Student: The target is glutaredoxin-1 from Neocopepoda: MTNKDKSYVEGQIKSKKVFVISKTYCPFATKAKDVLKKYDISPENIEILEIDGSEFCEEIQDYMKSLTGARTVPRVFIGGECIGGGSETESLHKSKKLEPMLKNVGAI

The starting binder is a nanobody, numbered sequentially along its chain: QVQLQESGGGLVQPGGSLRLSCAASGDIRRYLALGWYRQSPGKQRELVATISRDGSTYHVYSVKGRFTISRENAKNAWYLQMNSLKPEDTGVYYCHAYSDSNNESWGQGTQVTVSS

Computed backbone of the complex, before any changes:
Amino acid sequence: MTNKDKSYVEGQIKSKKVFVISKTYCPFATKAKDVLKKYDISPENIEILEIDGSEFCEEIQDYMKSLTGARTVPRVFIGGECIGGGSETESLHKSKKLEPMLKNVGAI
Amino acid sequence: QVQLQESGGGLVQPGGSLRLSCAASGDIRRYLALGWYRQSPGKQRELVATISRDGSTYHVYSVKGRFTISRENAKNAWYLQMNSLKPEDTGVYYCHAYSDSNNESWGQGTQVTVSS
Repeated sequence: MTNKDKSYVEGQIKSKKVFVISKTYCPFATKAKDVLKKYDISPENIEILEIDGSEFCEEIQDYMKSLTGARTVPRVFIGGECIGGGSETESLHKSKKLEPMLKNVGAI
Repeated sequence: QVQLQESGGGLVQPGGSLRLSCAASGDIRRYLALGWYRQSPGKQRELVATISRDGSTYHVYSVKGRFTISRENAKNAWYLQMNSLKPEDTGVYYCHAYSDSNNESWGQGTQVTVSS
């Protein structure tokens, strides 16, 4: 059984081309996921971790605070770099900067 | 946590309109976002629309242009105006108050049925 704790999250940030820390009913996380769905990212290139039911929820959010400066969801990583949350993801999409970022890391 | 109560659901023909209301027992300005979700039989509860504390709105693609979320802070209430209703809009609609501290609140749900 693989615990999806801080170490798992650290590994996914390093290994996944797109990685998202999310909560199931956070509308800001839903917005970020809806934006990402527009890009046909292959399932092997994206991991979305829903933390709202996890015993590691607070541990992961504390790690996000230390790593990115914010504990709120979503936290969106492309090529191991945090691009921010839902507003930042939407802004990059609307300014046509998100597609080049995804292509640069090979996610699309 | 506040208590939330939906009203305004019912049976309506395709092309019709309904207005849902959510009444909260306390100050809604404390939440980061207020929203409406819906659940069709056999499916997971899904976002329909949300309105943030700053007044910014987000509507999912399937309802954009037909549904409008709004809020009245003084009445501790928010609303979903549903126009041009389609059979695929049928479901139980829940109001939702979101907080980043896991203190979110849900209503009990109101049935919306769009059928000829």

Where do they meet?

Tutor: The site centres on target Y25, C26, P27 and F28, with T30, K31 and D34 further along the helix. Binder Y37, R45, H96 and W106 surround Y25, and Y37 also hydrogen-bonds to its backbone. Binder L47 and T50 lie against P27, L32 and A33 against F28, and Y98 spans C26 to F28. Binder Y58 reaches K31 and D34. All the structures and binding effects here come from computation, not measurement. Each mutant is compared with the baseline, the best binder so far.

Student: What happens with T50F, Y58W and D100S together?

Tutor: Predicted binding is reduced. In CDR2, F50 extends beyond target P27 to F28 and K31, while W58 covers T30, K31 and D34 but lacks tyrosine's hydrogen bond to D34. CDR3 position 100 loses its faint contacts. The lost bond may outweigh the added packing, though no swap is isolated.

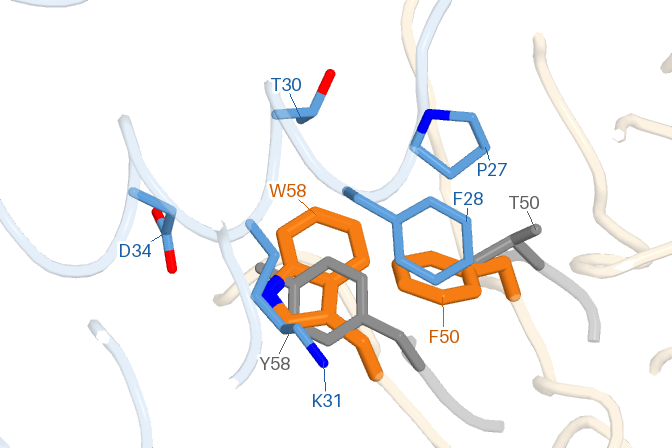
Y58W and T50F near target P27, F28, T30, K31 and D34, with old side chains gray, new ones orange and target residues blue. Here and below, any dashes link polar atoms that lie close in one sampled model; only those that persist from model to model count as bonds in the text.

Student: And T50S, Y58K and N102D?

Tutor: The predicted effect is strongly negative, and no reliable pose emerges. K58 would replace a ring resting on target K31 with a like charge, a possible cause, but the other swaps could contribute.

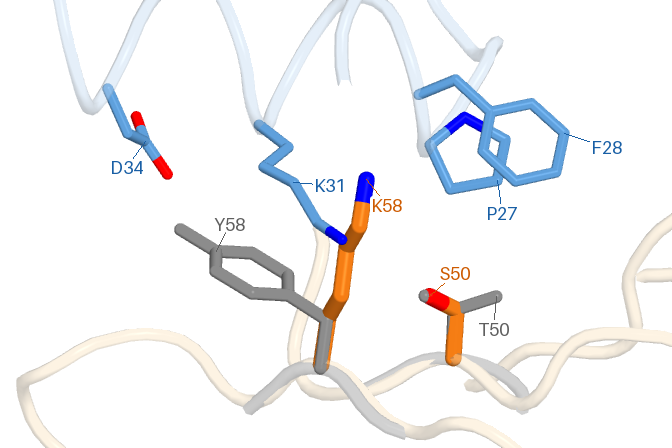
Y58K and T50S laid onto the baseline pose, near target P27, F28, K31 and D34.

Student: What about R29S and L32A in CDR1, with E104D in CDR3?

Tutor: Predicted binding is improved, and this mutant becomes the baseline. A32 still meets target F28, which binder S52 now touches too. Position 29 has no stable contact either way, and 104 loses a glancing one with target Y25. F28 may settle better against CDR2, but no single swap can be credited.

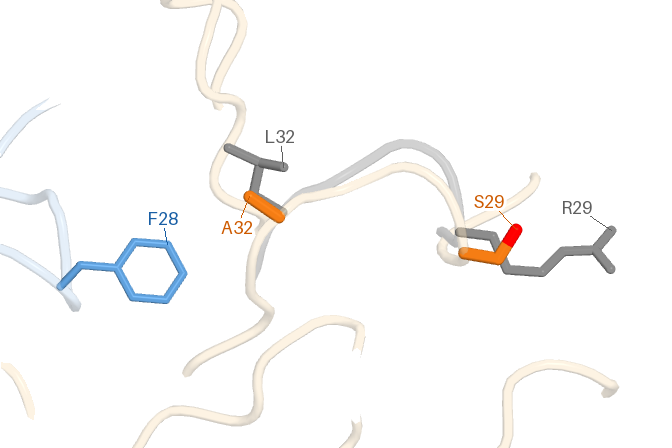
L32A and R29S, with target F28.

Student: How do A32E, A33G and Y98F fare?

Tutor: They are expected to reduce affinity. Both alanines lay against target F28, whereas E32 and G33 only graze it. F98 keeps tyrosine's contacts with C26, P27 and F28. Poorer nonpolar cover for F28 is plausible, though the missing hydroxyl at 98 could matter too.

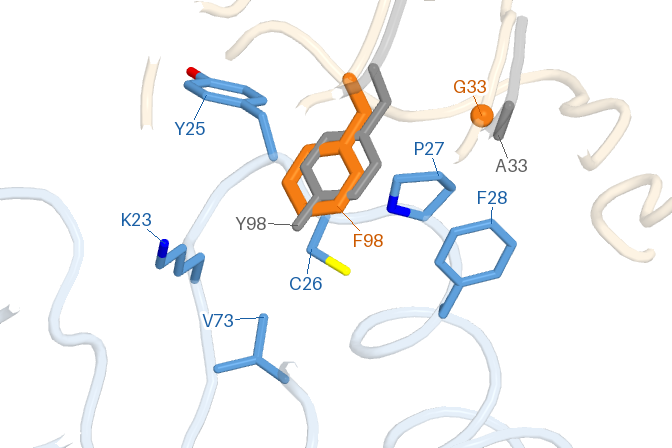
Y98F and A33G beside target Y25, C26, P27 and F28.

Student: What does Y98H do alone?

Tutor: It reduces predicted binding. Histidine touches the same target residues, C26, P27 and F28, so the contacts don't explain the drop. Its smaller, more polar ring may cover this hydrophobic patch less well.

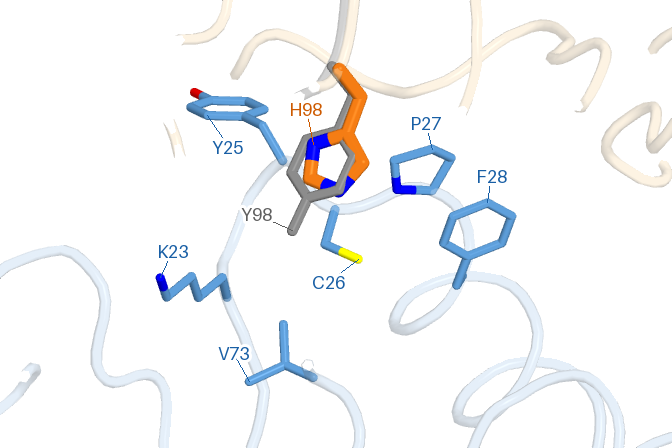
Y98H beside target Y25, C26, P27 and F28.

Student: And Y58E?

Tutor: Predicted binding is greatly reduced. Glutamate forms a salt bridge with target K31, but gives up the packing and hydrogen bond with D34 and comes near the like charge of target E90. Binder S52 also loses F28. One salt bridge apparently cannot replace what tyrosine provides.

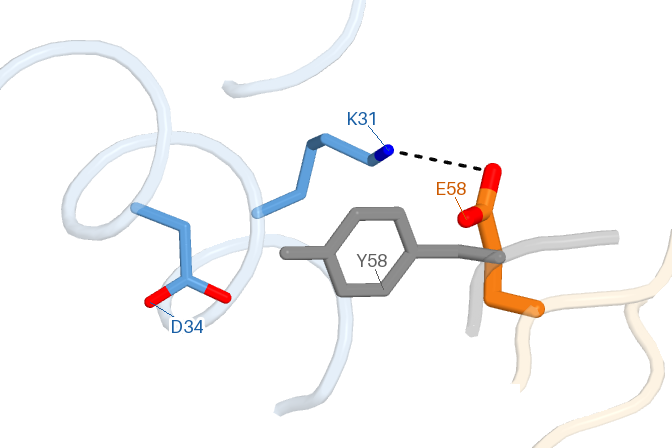
Y58E near target K31 and D34.

Student: What comes of A32L, Y98P and N102D?

Tutor: A large negative effect is predicted, with no dependable pose. The baseline's N102 hydrogen-bonds to target K23, and its Y98 covers C26 to F28. Proline removes that ring and constrains the CDR3 backbone, making it a suspect, though an unproven one.

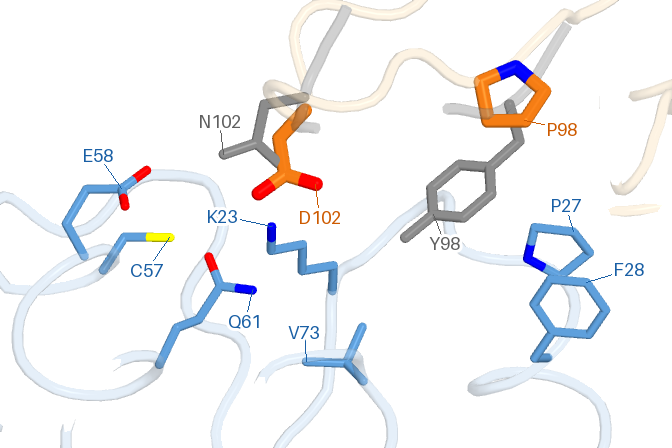
Y98P and N102D laid onto the baseline pose, near target K23, P27, F28 and Q61.

Student: What about H96L, at the base of CDR3?

Tutor: That swap alone is expected to reduce affinity sharply. Histidine sits against target Y25, and with leucine the binder cannot be placed with confidence. The pocket probably depends on histidine's flat shape or its polarity, which extra hydrophobicity doesn't replace.

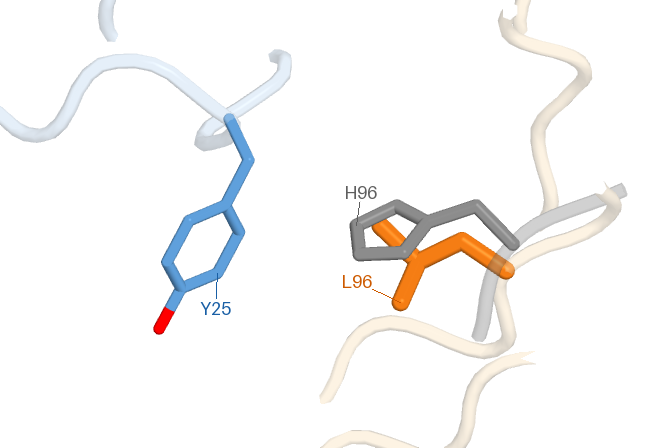
H96L beside target Y25.

Student: How does T50Y compare?

Tutor: Predicted binding is essentially unchanged, so T50 stays. Tyrosine keeps target P27, adds F28 and hydrogen-bonds to K31. Those gains may just offset the cost of fitting in a large ring.

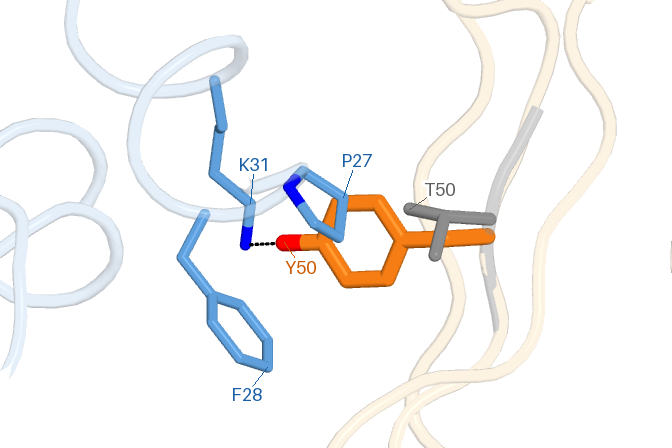
T50Y near target P27, F28 and K31.

Student: And A33L, T50S and Y98S together?

Tutor: The predicted effect is heavily negative, leaving no trustworthy pose. Leucine could crowd target F28 where alanine fitted, and S98 would strip the aromatic cover from C26 to F28. The causes can't be separated.

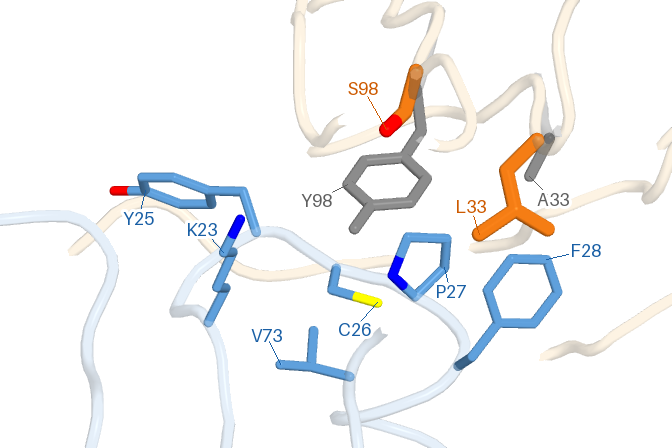
Y98S and A33L laid onto the baseline pose, beside target Y25, C26, P27 and F28.

Student: What of T50V, H96K and Y98F?

Tutor: Predicted binding falls steeply, and the pose is uncertain. V50 and F98 are conservative changes beside target P27, whereas K96 puts a flexible, charged chain next to Y25. Suspecting lysine fits the H96L result, but remains an inference.

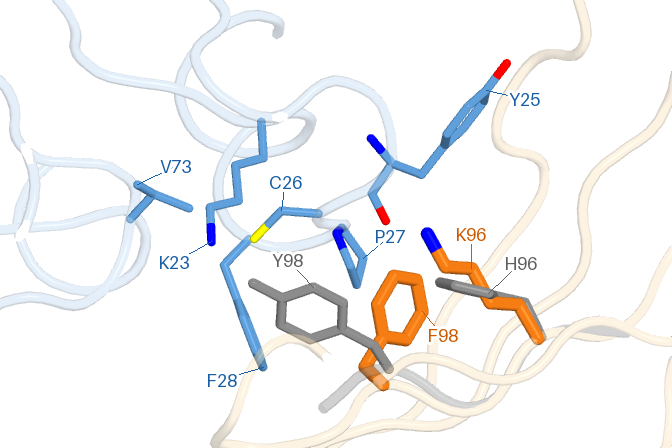
Y98F and H96K laid onto the baseline pose, beside target Y25, C26, P27 and F28.

Student: What does T50S do by itself?

Tutor: It is expected to enhance affinity, and it joins the baseline. Serine still touches target P27, and binder A33 now reaches P27 as well. Removing threonine's methyl group may let the proline nestle closer. The earlier mutants containing T50S therefore probably suffered from their other swaps.

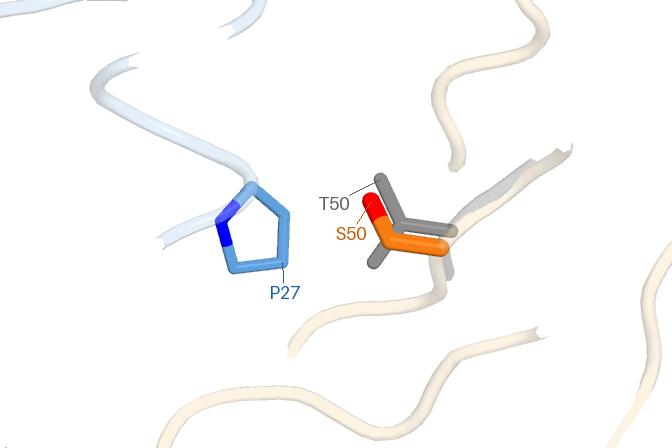
T50S beside target P27.

Student: And S50L?

Tutor: Here predicted binding is much reduced. Leucine keeps the contact with target P27, but binder A33 loses P27 and Y98 loses a contact it has with Y25 in the baseline. The branched chain may wedge the surfaces apart, without the compensating hydrogen bond that tyrosine makes.

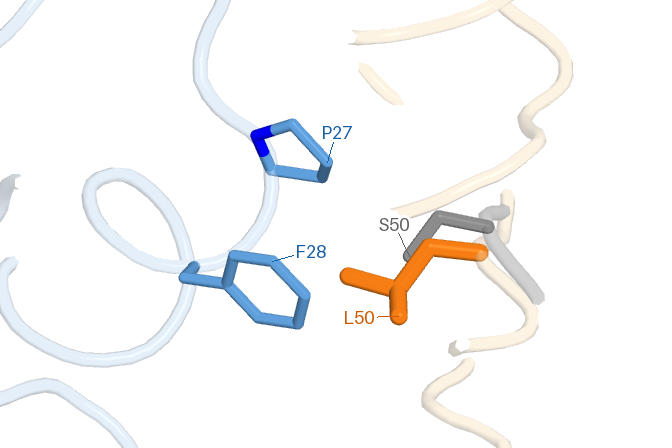
S50L near target P27 and F28.

Student: What about S50Y, Y58D and Y98I?

Tutor: Together they are expected to reduce affinity greatly, and no convincing pose remains. D58 would bring an acid near target D34, and I98 would remove the ring spanning Y25 to F28. Both echo earlier losses, while Y50 gives up the favoured serine.

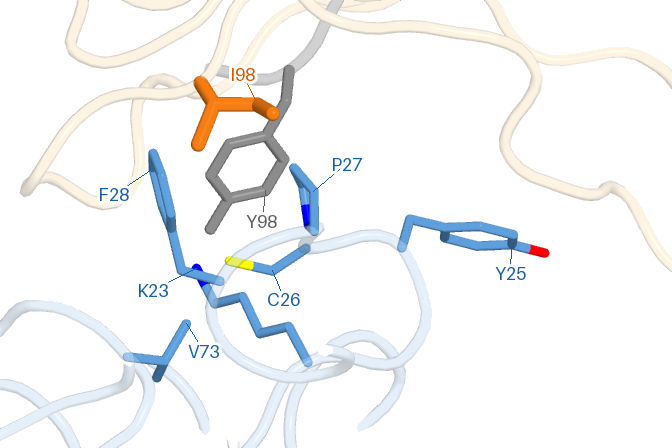
Y98I beside target Y25, C26, P27 and F28.

Student: What if A32L alone restores the original leucine?

Tutor: Predicted binding is about the same, and the baseline keeps A32. Either side chain rests on target F28. Binder D100 gains a salt bridge and backbone hydrogen bond with target K23, plus a hydrogen bond with Q61, for no net benefit. So L32A may not be what drove the earlier improvement.

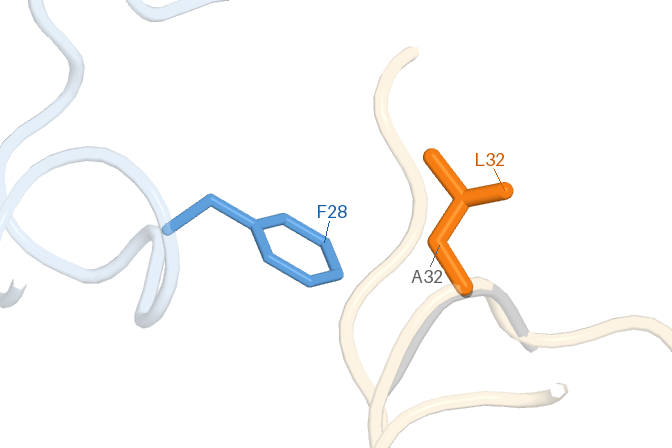
A32L beside target F28.

Student: How about A32V, S50Q and S52R?

Tutor: The predicted effect is very negative, with no reliable placement. All three enlarge small residues lining target P27 and F28, and arginine could bring positive charge near K31. Crowding or repulsion might be responsible.

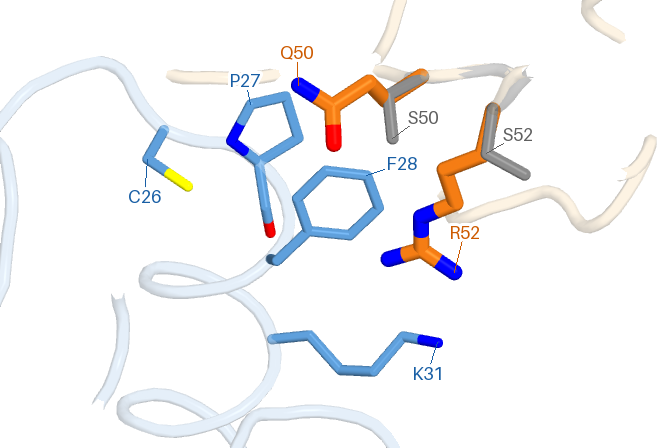
S50Q and S52R laid onto the baseline pose, near target C26, P27, F28 and K31.

Student: And S52K alone?

Tutor: Predicted binding is strongly reduced. Like serine, lysine touches target F28, but its charge sits close to target K31. Repulsion is a likely reason, and would fit the mutant containing R52 too.

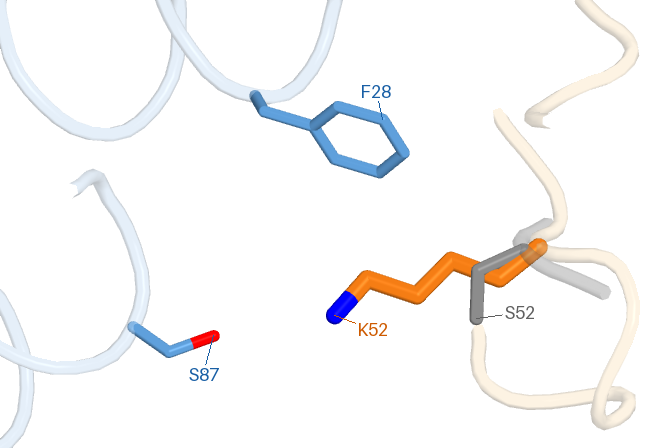
S52K near target F28 and S87.

Student: What happens with A32L, Y58K and Y98F?

Tutor: A large reduction in affinity is expected, and the pose is unresolved. A32L alone is neutral, which points to the other swaps. K58 removes the tyrosine that bonds to target D34 and could repel K31, while F98 drops a hydroxyl from the ring covering Y25 to F28. Neither is tested alone.

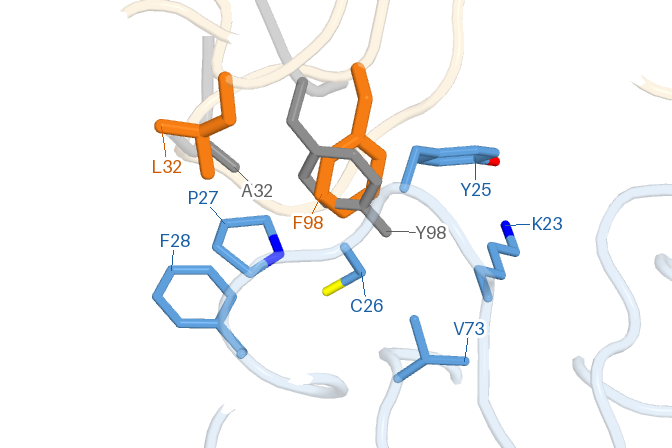
Y98F and A32L beside target Y25, C26, P27 and F28.

Student: And Y58P?

Tutor: The predicted effect is negative. Proline makes no lasting target contact, giving up both K31 and D34. Neighbouring binder H59 instead lies against K31 and hydrogen-bonds to it, which may soften the loss.

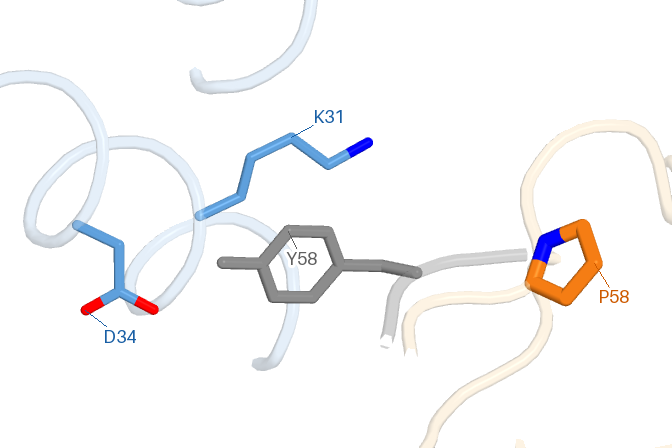
Y58P near target K31 and D34.

Student: Which design comes out best overall?

Tutor: The one carrying R29S, L32A, T50S and E104D. Its predicted binding is greatly improved over the start, and its modelled interface is confident.

Its sequence is: QVQLQESGGGLVQPGGSLRLSCAASGDISRYAALGWYRQSPGKQRELVASISRDGSTYHVYSVKGRFTISRENAKNAWYLQMNSLKPEDTGVYYCHAYSDSNNDSWGQGTQVTVSS

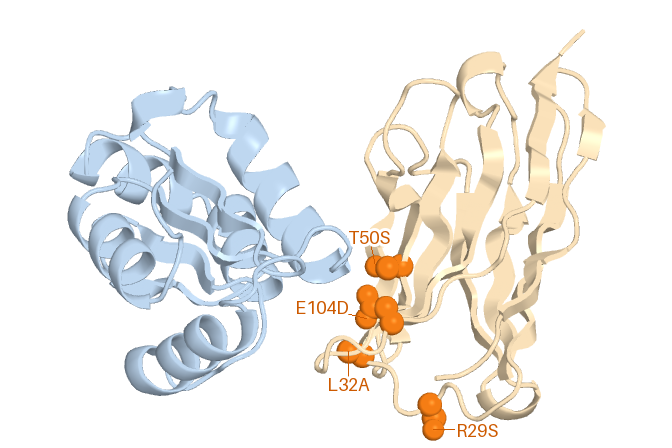
The final complex, with the target pale blue, the binder pale orange and side chains that differ from the start as orange spheres.

Student: So what does this target want from a binder?

Tutor: The predictions favour a close fit around target Y25 to F28. Keep binder H96 against Y25, along with Y37, R45 and W106, though those three are never varied. Keep tyrosine at 98 to cover the whole stretch, and tyrosine at 58 to lie on target K31 and hydrogen-bond to D34.

Around target P27 and F28, the predictions favour small side chains: serine at binder 50 and 52, and alanine at 33. Position 32 accepts alanine or leucine. Avoid leucine at 50 or 96, positive charge at 52, and charged residues or proline at 58. Extra contacts alone, even salt bridges, do not ensure better predicted binding.